# Design review: a minibinder against a Parcubacteria acylneuraminate cytidylyltransferase family protein

A lone tyrosine, set in a loop between a helix and a strand, distinguished this site on an acylneuraminate cytidylyltransferase family protein from the Parcubacteria group. All structures and binding effects described here came from computation, not experiment.

Target sequence: MTLKSAALLIAKQHSSRLKNKNFRDFCGNPMFMWNVEKCLQLFDRVYVSSDYDYILEESEKLGARGIKRPPELCESNVPNIPVYQHALPYMDNPEIIVTVKVDSPTIKKEIIKQAKELMEHHDYNELMTVFPAHADANRVYGAVWALRRERLKNYKDFWNPQPDVLLVDDSIDIHTEADLIQAEKQMRNRVI

Starting binder: GREVIFEYERERGGRFPFADFYIVKDDDSFYLVVERSNGIVLEFLLNRFLERYLKKRGISLSRSERLKVAKEIARDIIKELERR

Predicted starting complex, target first:
């Protein structure tokens, strides 16, 4: 069977606002593991890009494949696309790359599944999740950025995404201690 | 805020049999919104599709003609979604 899609998660060691964010405890597990586990349930191939051997080793224990991120791609203000482009040669030539942020651990597995299926069943080149619209704010892209291989290889405007389709998602991006508390509450409330 | 300006009739036998398809206006932006009964929501920014349409043909259109073409573009998107 030909590889149609692969998942990619990126998680560097150092975070600017919340110390150790990507492996900080979230609901009893390191934050990055939640979305790695979801992707392992949906994709035959899951890759984790990191400069931190701990994240690579723990991801490999879960069944993902580690990609060592070069230090120059870990610097402040490096956009995500160059990190995805660096990872691509190591990913066994997938037609579709589904990226999932590790700092949005409340994203539902069903949303990732829908992003995968939309890209696989249609000719879209780029899908992004977006947070729900509300009257007083610009739309903000969320946890999932899915890209057809050729769109990713040729991507030039790293700060102005051009998605063909948006998928609405109400997960929480974690940037602060307050976000962490809110996200843990959201996760607990899903069971109750 | 967002205002629904047009709704499409549901097509029998489509891949999304329990979906609503409609266009919303949000300031100067037009979106095709797809709402599934299971809670999945997709959106398509029609302005970008329209810009590609106009650039490919080397033309400009009045505001009313732009909306008419945007509705046709949205119809094509719906057809593609329902193909699979």
């Amino acid at each position: 069977m030909t590889l149609k899609s692969a998942a990619l998660l990126i998680a560097k060691q150092h975070s600017s606002r919340l110390k150790n964010k990507n492996f900080r405890d979230f609901c009893g597990n390191p934050m990055f593991m939640w979305n790695v586990e979801k992707c392992l349930q949906l994709f035959d191939r899951v890759y984790v890009s990191s400069d931190y051997d701990y994240i690579l080793e723990e991801s490999e224990k879960l069944g993902a494949r580690g990609i060592k991120r070069p230090p120059e791609l870990c610097e402040s203000n490096v956009p995500n696309i160059p990190v995805y482009q660096h990872a691509l040669p190591y990913m066994d030539n997938p037609e579709i790359i589904v990226t999932v942020k590790v700092d949005s651990p409340t994203i539902k597995k069903e949303i990732i599944k829908q992003a995968k299926e939309l890209m696989e069943h249609h000719d879209y080149n780029e899908l992004m999740t977006v947070f729900p619209a509300h009257a007083d704010a610009n739309r903000v892209y969320g946890a999932v950025w899915a890209l057809r291989r050729e769109r990713l290889k040729n991507y030039k405007d790293f700060w102005n995404p051009q998605p063909d389709v948006l998928l609405v998602d109400d997960s929480i991006d974690i940037h602060t201690e307050a976000d962490l508390i809110q996200a843990e509450k959201q996760m607990r409330n899903r069971v109750i | 805020g967002r205002e629904v300006i047009f709704e499409y009739e549901r097509e029998r036998g489509g891949r999304f049999p329990f979906a609503d398809f409609y266009i919303v206006k949000d300031d100067d932006s037009f979106y095709l919104v797809v709402e599934r009964s299971n809670g999945i929501v997709l959106e398509f920014l029609l302005n970008r599709f329209l810009e590609r349409y106009l650039k490919k043909r080397g033309i400009s259109l009045s505001r009313s003609e732009r909306l008419k073409v945007a509705k046709e573009i949205a119809r094509d998107i719906i057809k593609e979604l329902e193909r699979r």

The binder's fourth strand paired with the target's strand through backbone hydrogen bonds to Leu166 and Val168. Binder Phe44 rested against the tyrosine, Tyr124, while the binder's second helix ended near target His121 and His122.

## The helices and their neighboring loops

The first candidate carried p.Leu81Thr, and predicted affinity fell. Binder Leu81, in the second helix, had grazed target Leu118, His122 and Tyr124. The smaller, more polar threonine no longer reached Leu118, suggesting that even light hydrophobic cover mattered here.

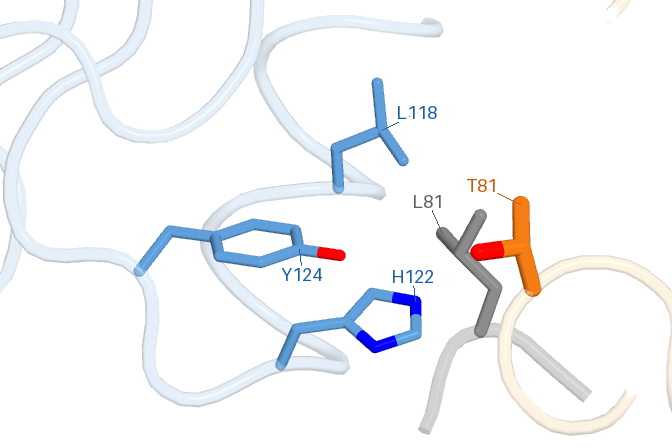
Binder p.Leu81Thr, with the old side chain gray and the new one orange, beside target Leu118, His122 and Tyr124 in blue. In every panel, a dashed line is a polar contact in that particular model; the text counts only contacts that most of the models share.

With p.Phe44Leu, p.Arg48Tyr and p.Glu80Asp, computed binding went down sharply. No reliable pose emerged, so the new contacts were unknown. The mutations put at risk Phe44's packing on target Tyr124 and Val165, and hydrogen bonds from Arg48 (first helix) to target Gln162 and from Glu80 (second helix) to target His122.

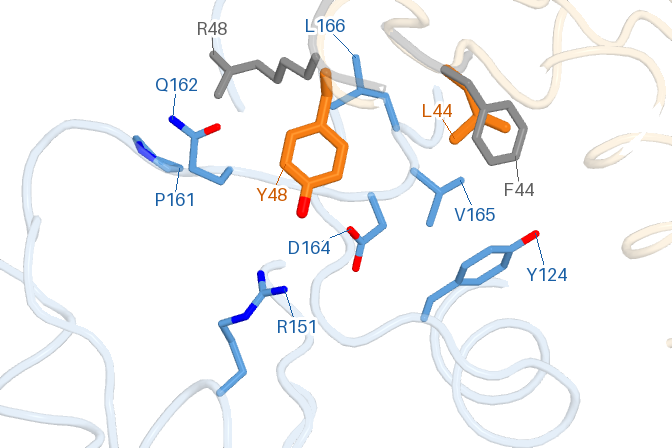
Binder p.Arg48Tyr and p.Phe44Leu, laid onto the earlier pose near target Tyr124, Gln162 and Val165.

Combining p.Arg48Glu, p.Phe49Met and p.Arg84Lys was predicted to destabilize the complex severely. This binder could not be placed with certainty either. Phe49 had brushed target Asp164, and the terminal Arg84 had hydrogen-bonded to the backbone of target His121. Glutamate at 48 may have repelled Asp164, but that mutation was not isolated.

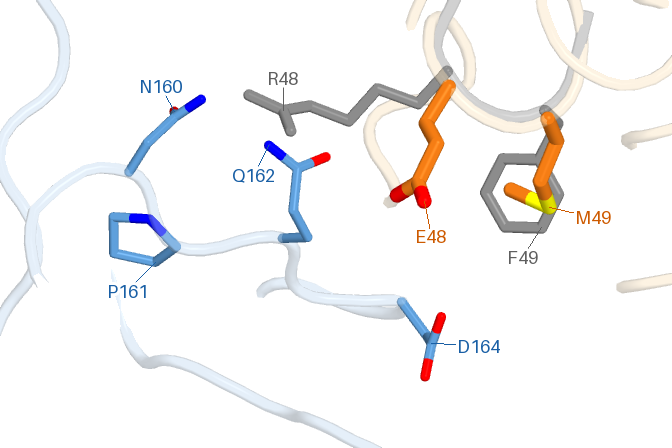
Binder p.Arg48Glu and p.Phe49Met, laid onto the earlier pose near target Gln162 and Asp164.

Alone, p.Arg48Lys left predicted binding essentially unchanged. Lysine still lay against target Gln162, hydrogen-bonding to its backbone, and added a salt bridge to Asp164. It also approached the target's positive Arg151, which may have cancelled the benefit.

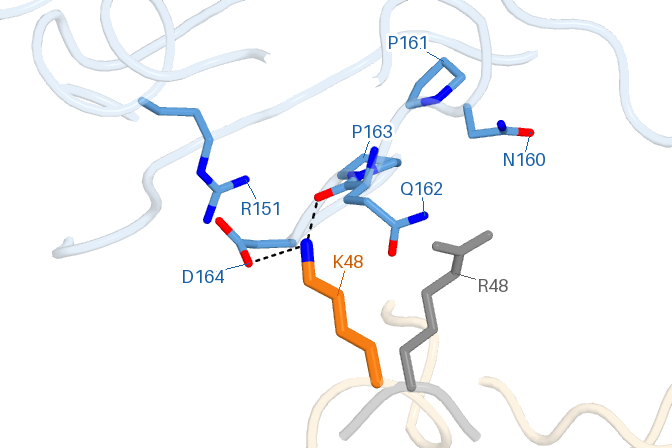
Binder p.Arg48Lys with target Arg151, Gln162 and Asp164.

## The paired strand

Three fourth-strand mutations, p.Val41Ile, p.Leu42Met and p.Phe44Leu, made predicted affinity fall steeply. The original residues had packed against target Val168, Leu118 and Leu167, and Tyr124 and Val165, respectively; the candidate had no dependable pose. Both candidates with Leu44 had fared badly, hinting that the aromatic ring mattered.

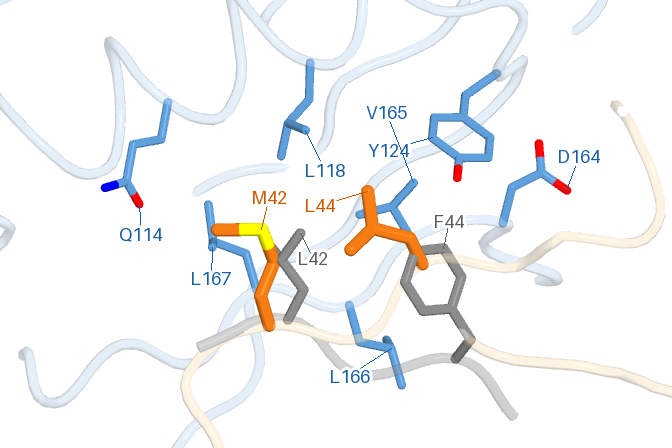
Binder p.Leu42Met and p.Phe44Leu with target Leu118, Tyr124, Val165 and Leu167.

The set p.Arg2Pro, p.Glu43Leu and p.Phe44Tyr held computed binding about level. Binder Leu43 kept the backbone bond to target Leu166 but gave up the salt bridge to Arg139, while Pro2 removed a positive loop residue near that same arginine. Tyr44 retained the ring's packing and added a hydrogen bond to target Tyr124. The pose shifted, and binder Leu45 met target Leu166, so gains and losses may have balanced.

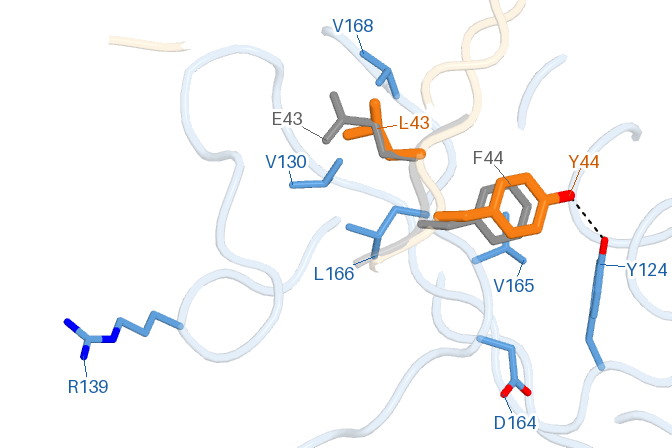
Binder p.Glu43Leu and p.Phe44Tyr with target Tyr124, Arg139 and Leu166.

## The rim at target His122

Tested singly, p.Glu80Asp was expected neither to help nor to hurt. The shorter acid kept the hydrogen bond to target His122 and no longer sat close to the negative Asp123. The earlier triple containing it therefore probably suffered from the mutations at 44 or 48.

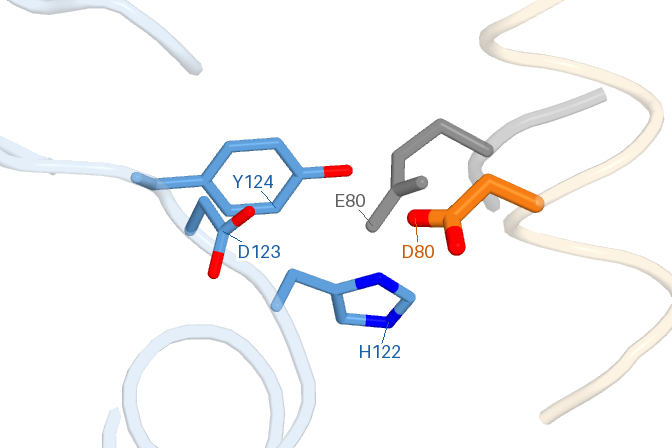
Binder p.Glu80Asp with target His122, Asp123 and Tyr124.

At the same position, p.Glu80Gln left predicted affinity about where it was. Neutral glutamine removed the like-charge pairing with target Asp123 but only skimmed His122. Either the effects offset each other or neither counted for much.

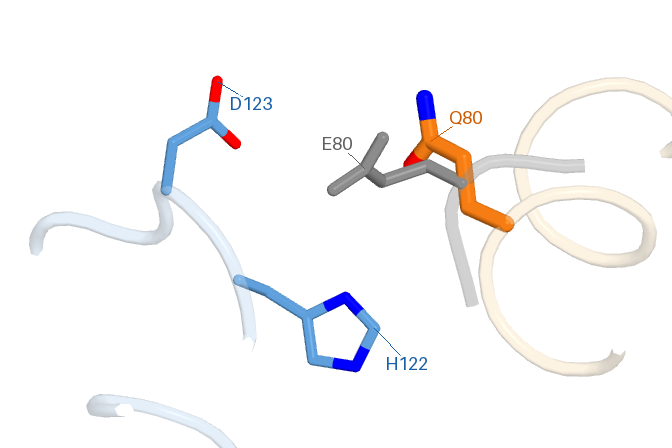
Binder p.Glu80Gln with target His122 and Asp123.

## The strand and its flanks

When p.Phe16Tyr, p.Val41Ile and p.Leu45Val came together, predicted affinity rose, and this became the best design so far. Leu45 had made no lasting contact, whereas Val45 formed a backbone hydrogen bond with target Asp164 and packed against Asp164 and Leu166. Beta-branched residues favor strands, which may explain the longer pairing. Ile41 kept valine's contacts with target Val168, and Tyr16, in a loop, had no steady partner. Binder Phe49 also settled onto target Tyr124, while binder Ile40 and Glu43 lost some packing. No single mutation could be credited.

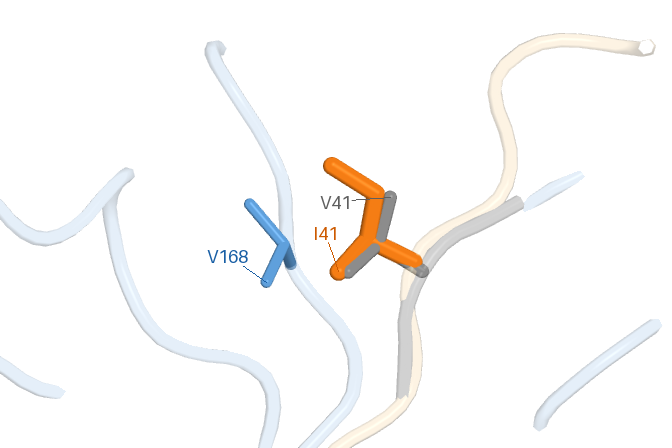
Binder p.Val41Ile with target Val168.

On that new background, p.Arg36Gln, p.Phe44Met and p.Arg84Phe greatly reduced predicted binding. Binder Arg36, in the third strand, had hydrogen-bonded to target Gln114, and Arg84 to the backbone of target His121. No trustworthy pose remained to show what replaced them. Removing the ring at 44 again accompanied a large loss, although either arginine could have contributed.

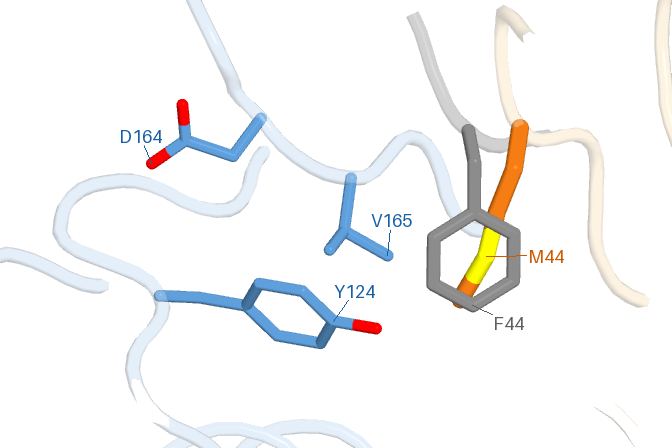
Binder p.Phe44Met with target Tyr124, Asp164 and Val165.

The candidate with p.Ile41Phe, p.Glu43Tyr and p.Arg48Gln was expected to hurt binding. Backbone pairing at 41 and 43 survived, and Gln48 hydrogen-bonded to target Gln162. Tyr43 gained packing on target Ala135 and Val168 but lost the salt bridge to Arg139. Since an earlier candidate had tolerated losing that bridge, it was at most a partial explanation.

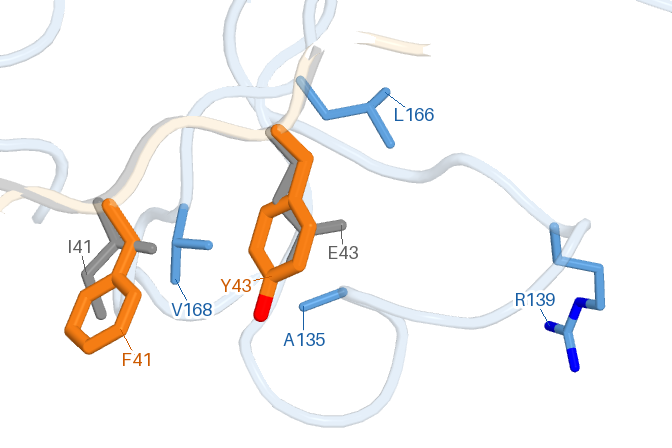
Binder p.Glu43Tyr and p.Ile41Phe with target Ala135, Arg139, Leu166 and Val168.

The single mutation p.Leu42Ile was predicted to stabilize the complex and was carried forward. Isoleucine kept leucine's contacts with target Leu118 and Leu167 and also reached Gln114. Binder Tyr16 now hydrogen-bonded to Gln114, and Ile40 packed against target Ile111 and Gln114, although Arg84 lost its hold on target His121. Branching nearer the backbone apparently seated the strand better against the target's helix.

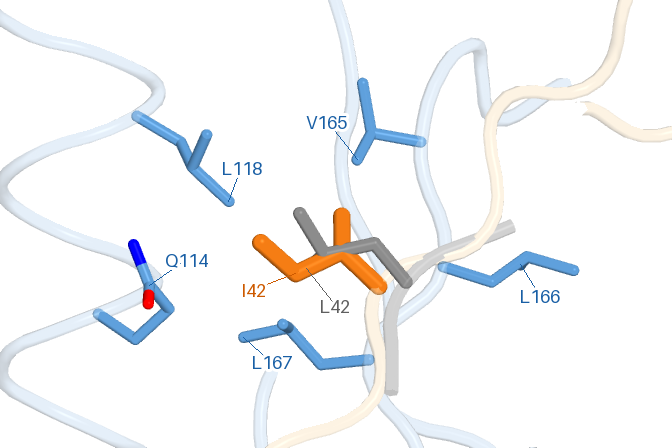
Binder p.Leu42Ile with target Gln114, Leu118 and Leu167.

Computed binding went far down with p.Arg36Ile, p.Phe49Ser and p.Arg84Met. Ile36 could not replace arginine's hydrogen bond to target Gln114, and the small Ser49 lost the ring's packing on target Tyr124 and Asp164. Binder Ile40 and Ile42 also shed contacts. Met84 lay against target His121 and His122, and binder Arg15 formed a salt bridge with target Glu117, but these outlying gains evidently did not compensate.

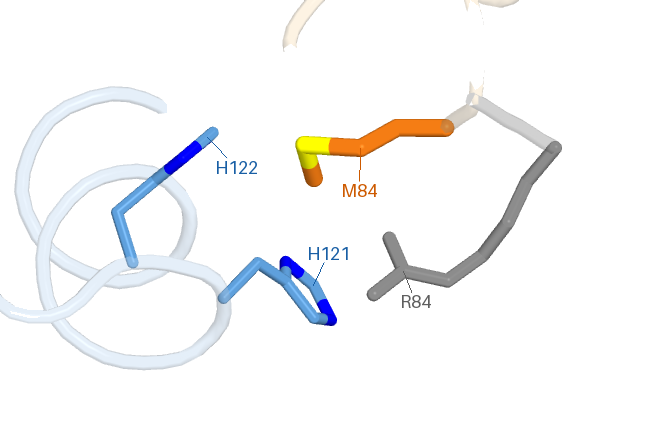
Binder p.Arg84Met with target His121 and His122.

## The periphery

Predicted binding was about unchanged by the loop mutations p.Glu11Lys, p.Asp27Arg and p.Arg83Lys. None of the original residues had held a steady contact, and among their replacements only Arg27 found one, a hydrogen bond to target Asn138. Exposed polar bonds compete with water and often add little.

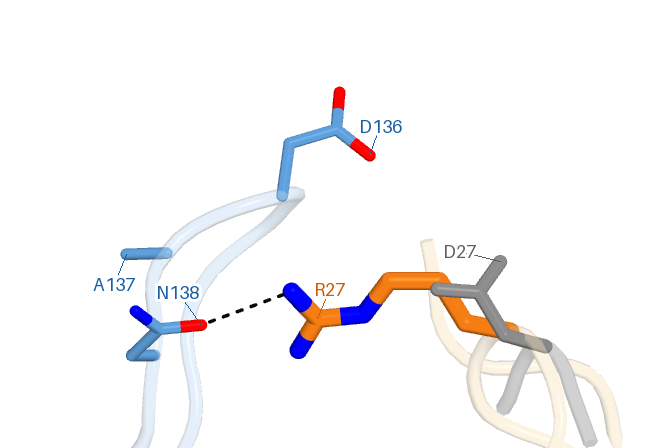
Binder p.Asp27Arg with target Asp136, Ala137 and Asn138.

Joining p.Asp27Arg to p.Ile77Leu and p.Glu80Asp made no clear difference to predicted affinity. Arg27 again reached target Asn138, Asp80 bonded to target His122, and Leu77 grazed target Tyr124 as isoleucine had. Binder Tyr16, Ile40 and Ile42 lost contacts with the target's helix, possibly offsetting the new bonds.

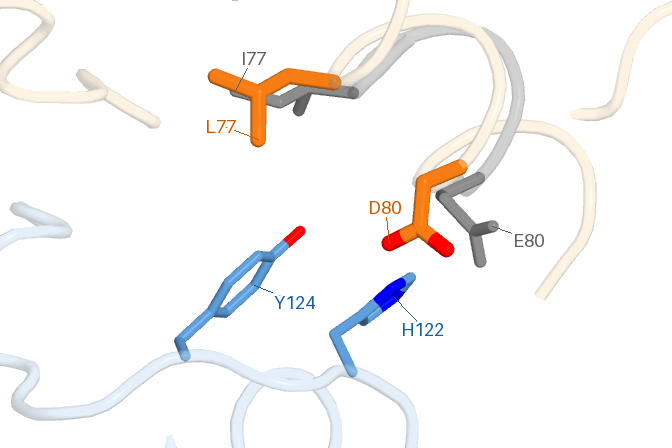
Binder p.Glu80Asp and p.Ile77Leu with target His122 and Tyr124.

In the second strand, p.Asp26Glu kept computed binding about the same. The charge was preserved, and neither acid engaged the target consistently.

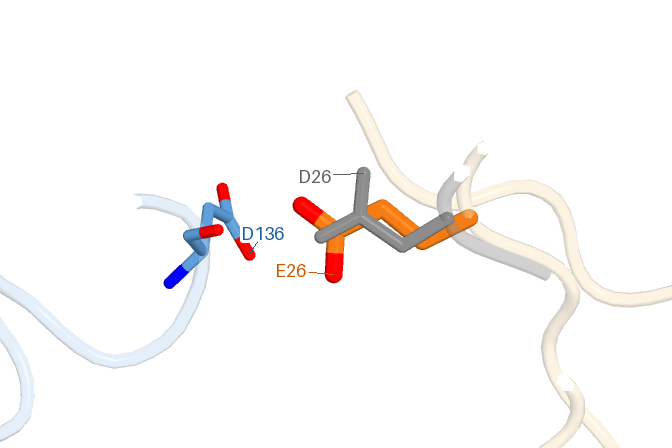
Binder p.Asp26Glu with target Asp136.

The second-helix mutation p.Arg66Gln was predicted to have little effect on the complex. Neither side chain had a regular partner on the target, so the charge appeared dispensable.

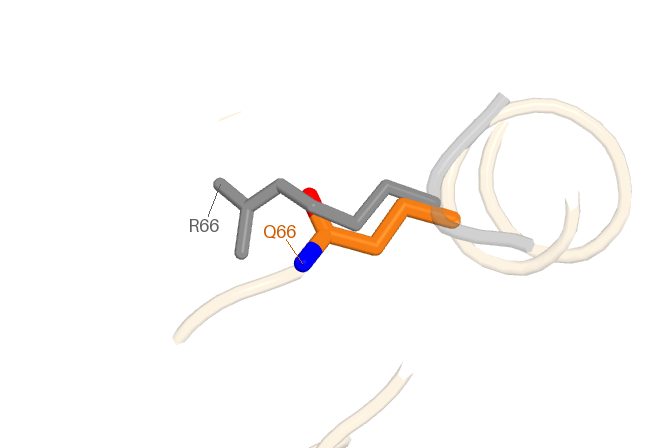
Binder p.Arg66Gln, with no target residue near enough to draw.

## The whole interface

The best design overall carried p.Phe16Tyr, p.Val41Ile, p.Leu42Ile and p.Leu45Val. Its predicted binding was greatly improved over the start, and its modelled interface was well defined.

Final binder: GREVIFEYERERGGRYPFADFYIVKDDDSFYLVVERSNGIIIEFVLNRFLERYLKKRGISLSRSERLKVAKEIARDIIKELERR

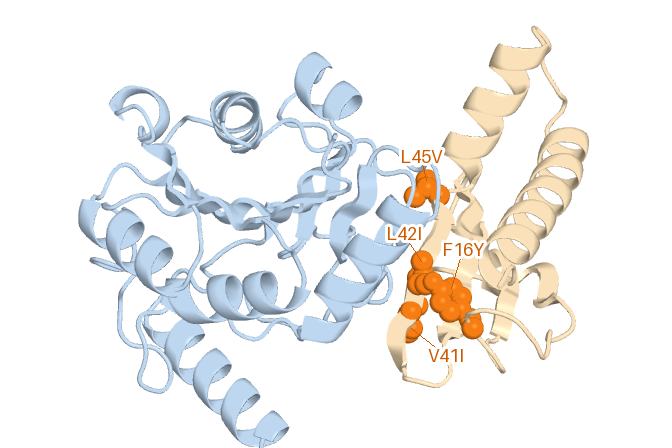
The final complex, with the target pale blue, the binder pale orange and side chains that differ from the start as orange spheres.

The predictions favored a binder strand whose positions 41, 43 and 45 paired with the backbone of target Val168, Leu166 and Asp164. Beta-branched hydrophobic residues suited 41, 42 and 45, though only Ile42 was shown to help by itself. Around that strand, the best model had aromatic rings at 44 and 49 against target Tyr124, Ile40 against the target's helix, hydrogen-bonding Tyr16 and Arg36 at target Gln114, and Glu43 opposite target Arg139. Arginine or lysine served at 48, beside target Gln162.

The predictions argued against threonine in place of binder Leu81. From combined mutations only, they also disfavored removing either aromatic ring, placing an acid at 48, or putting bulky rings at both 41 and 43. Extra polar contacts at the rim brought no clear computed gain.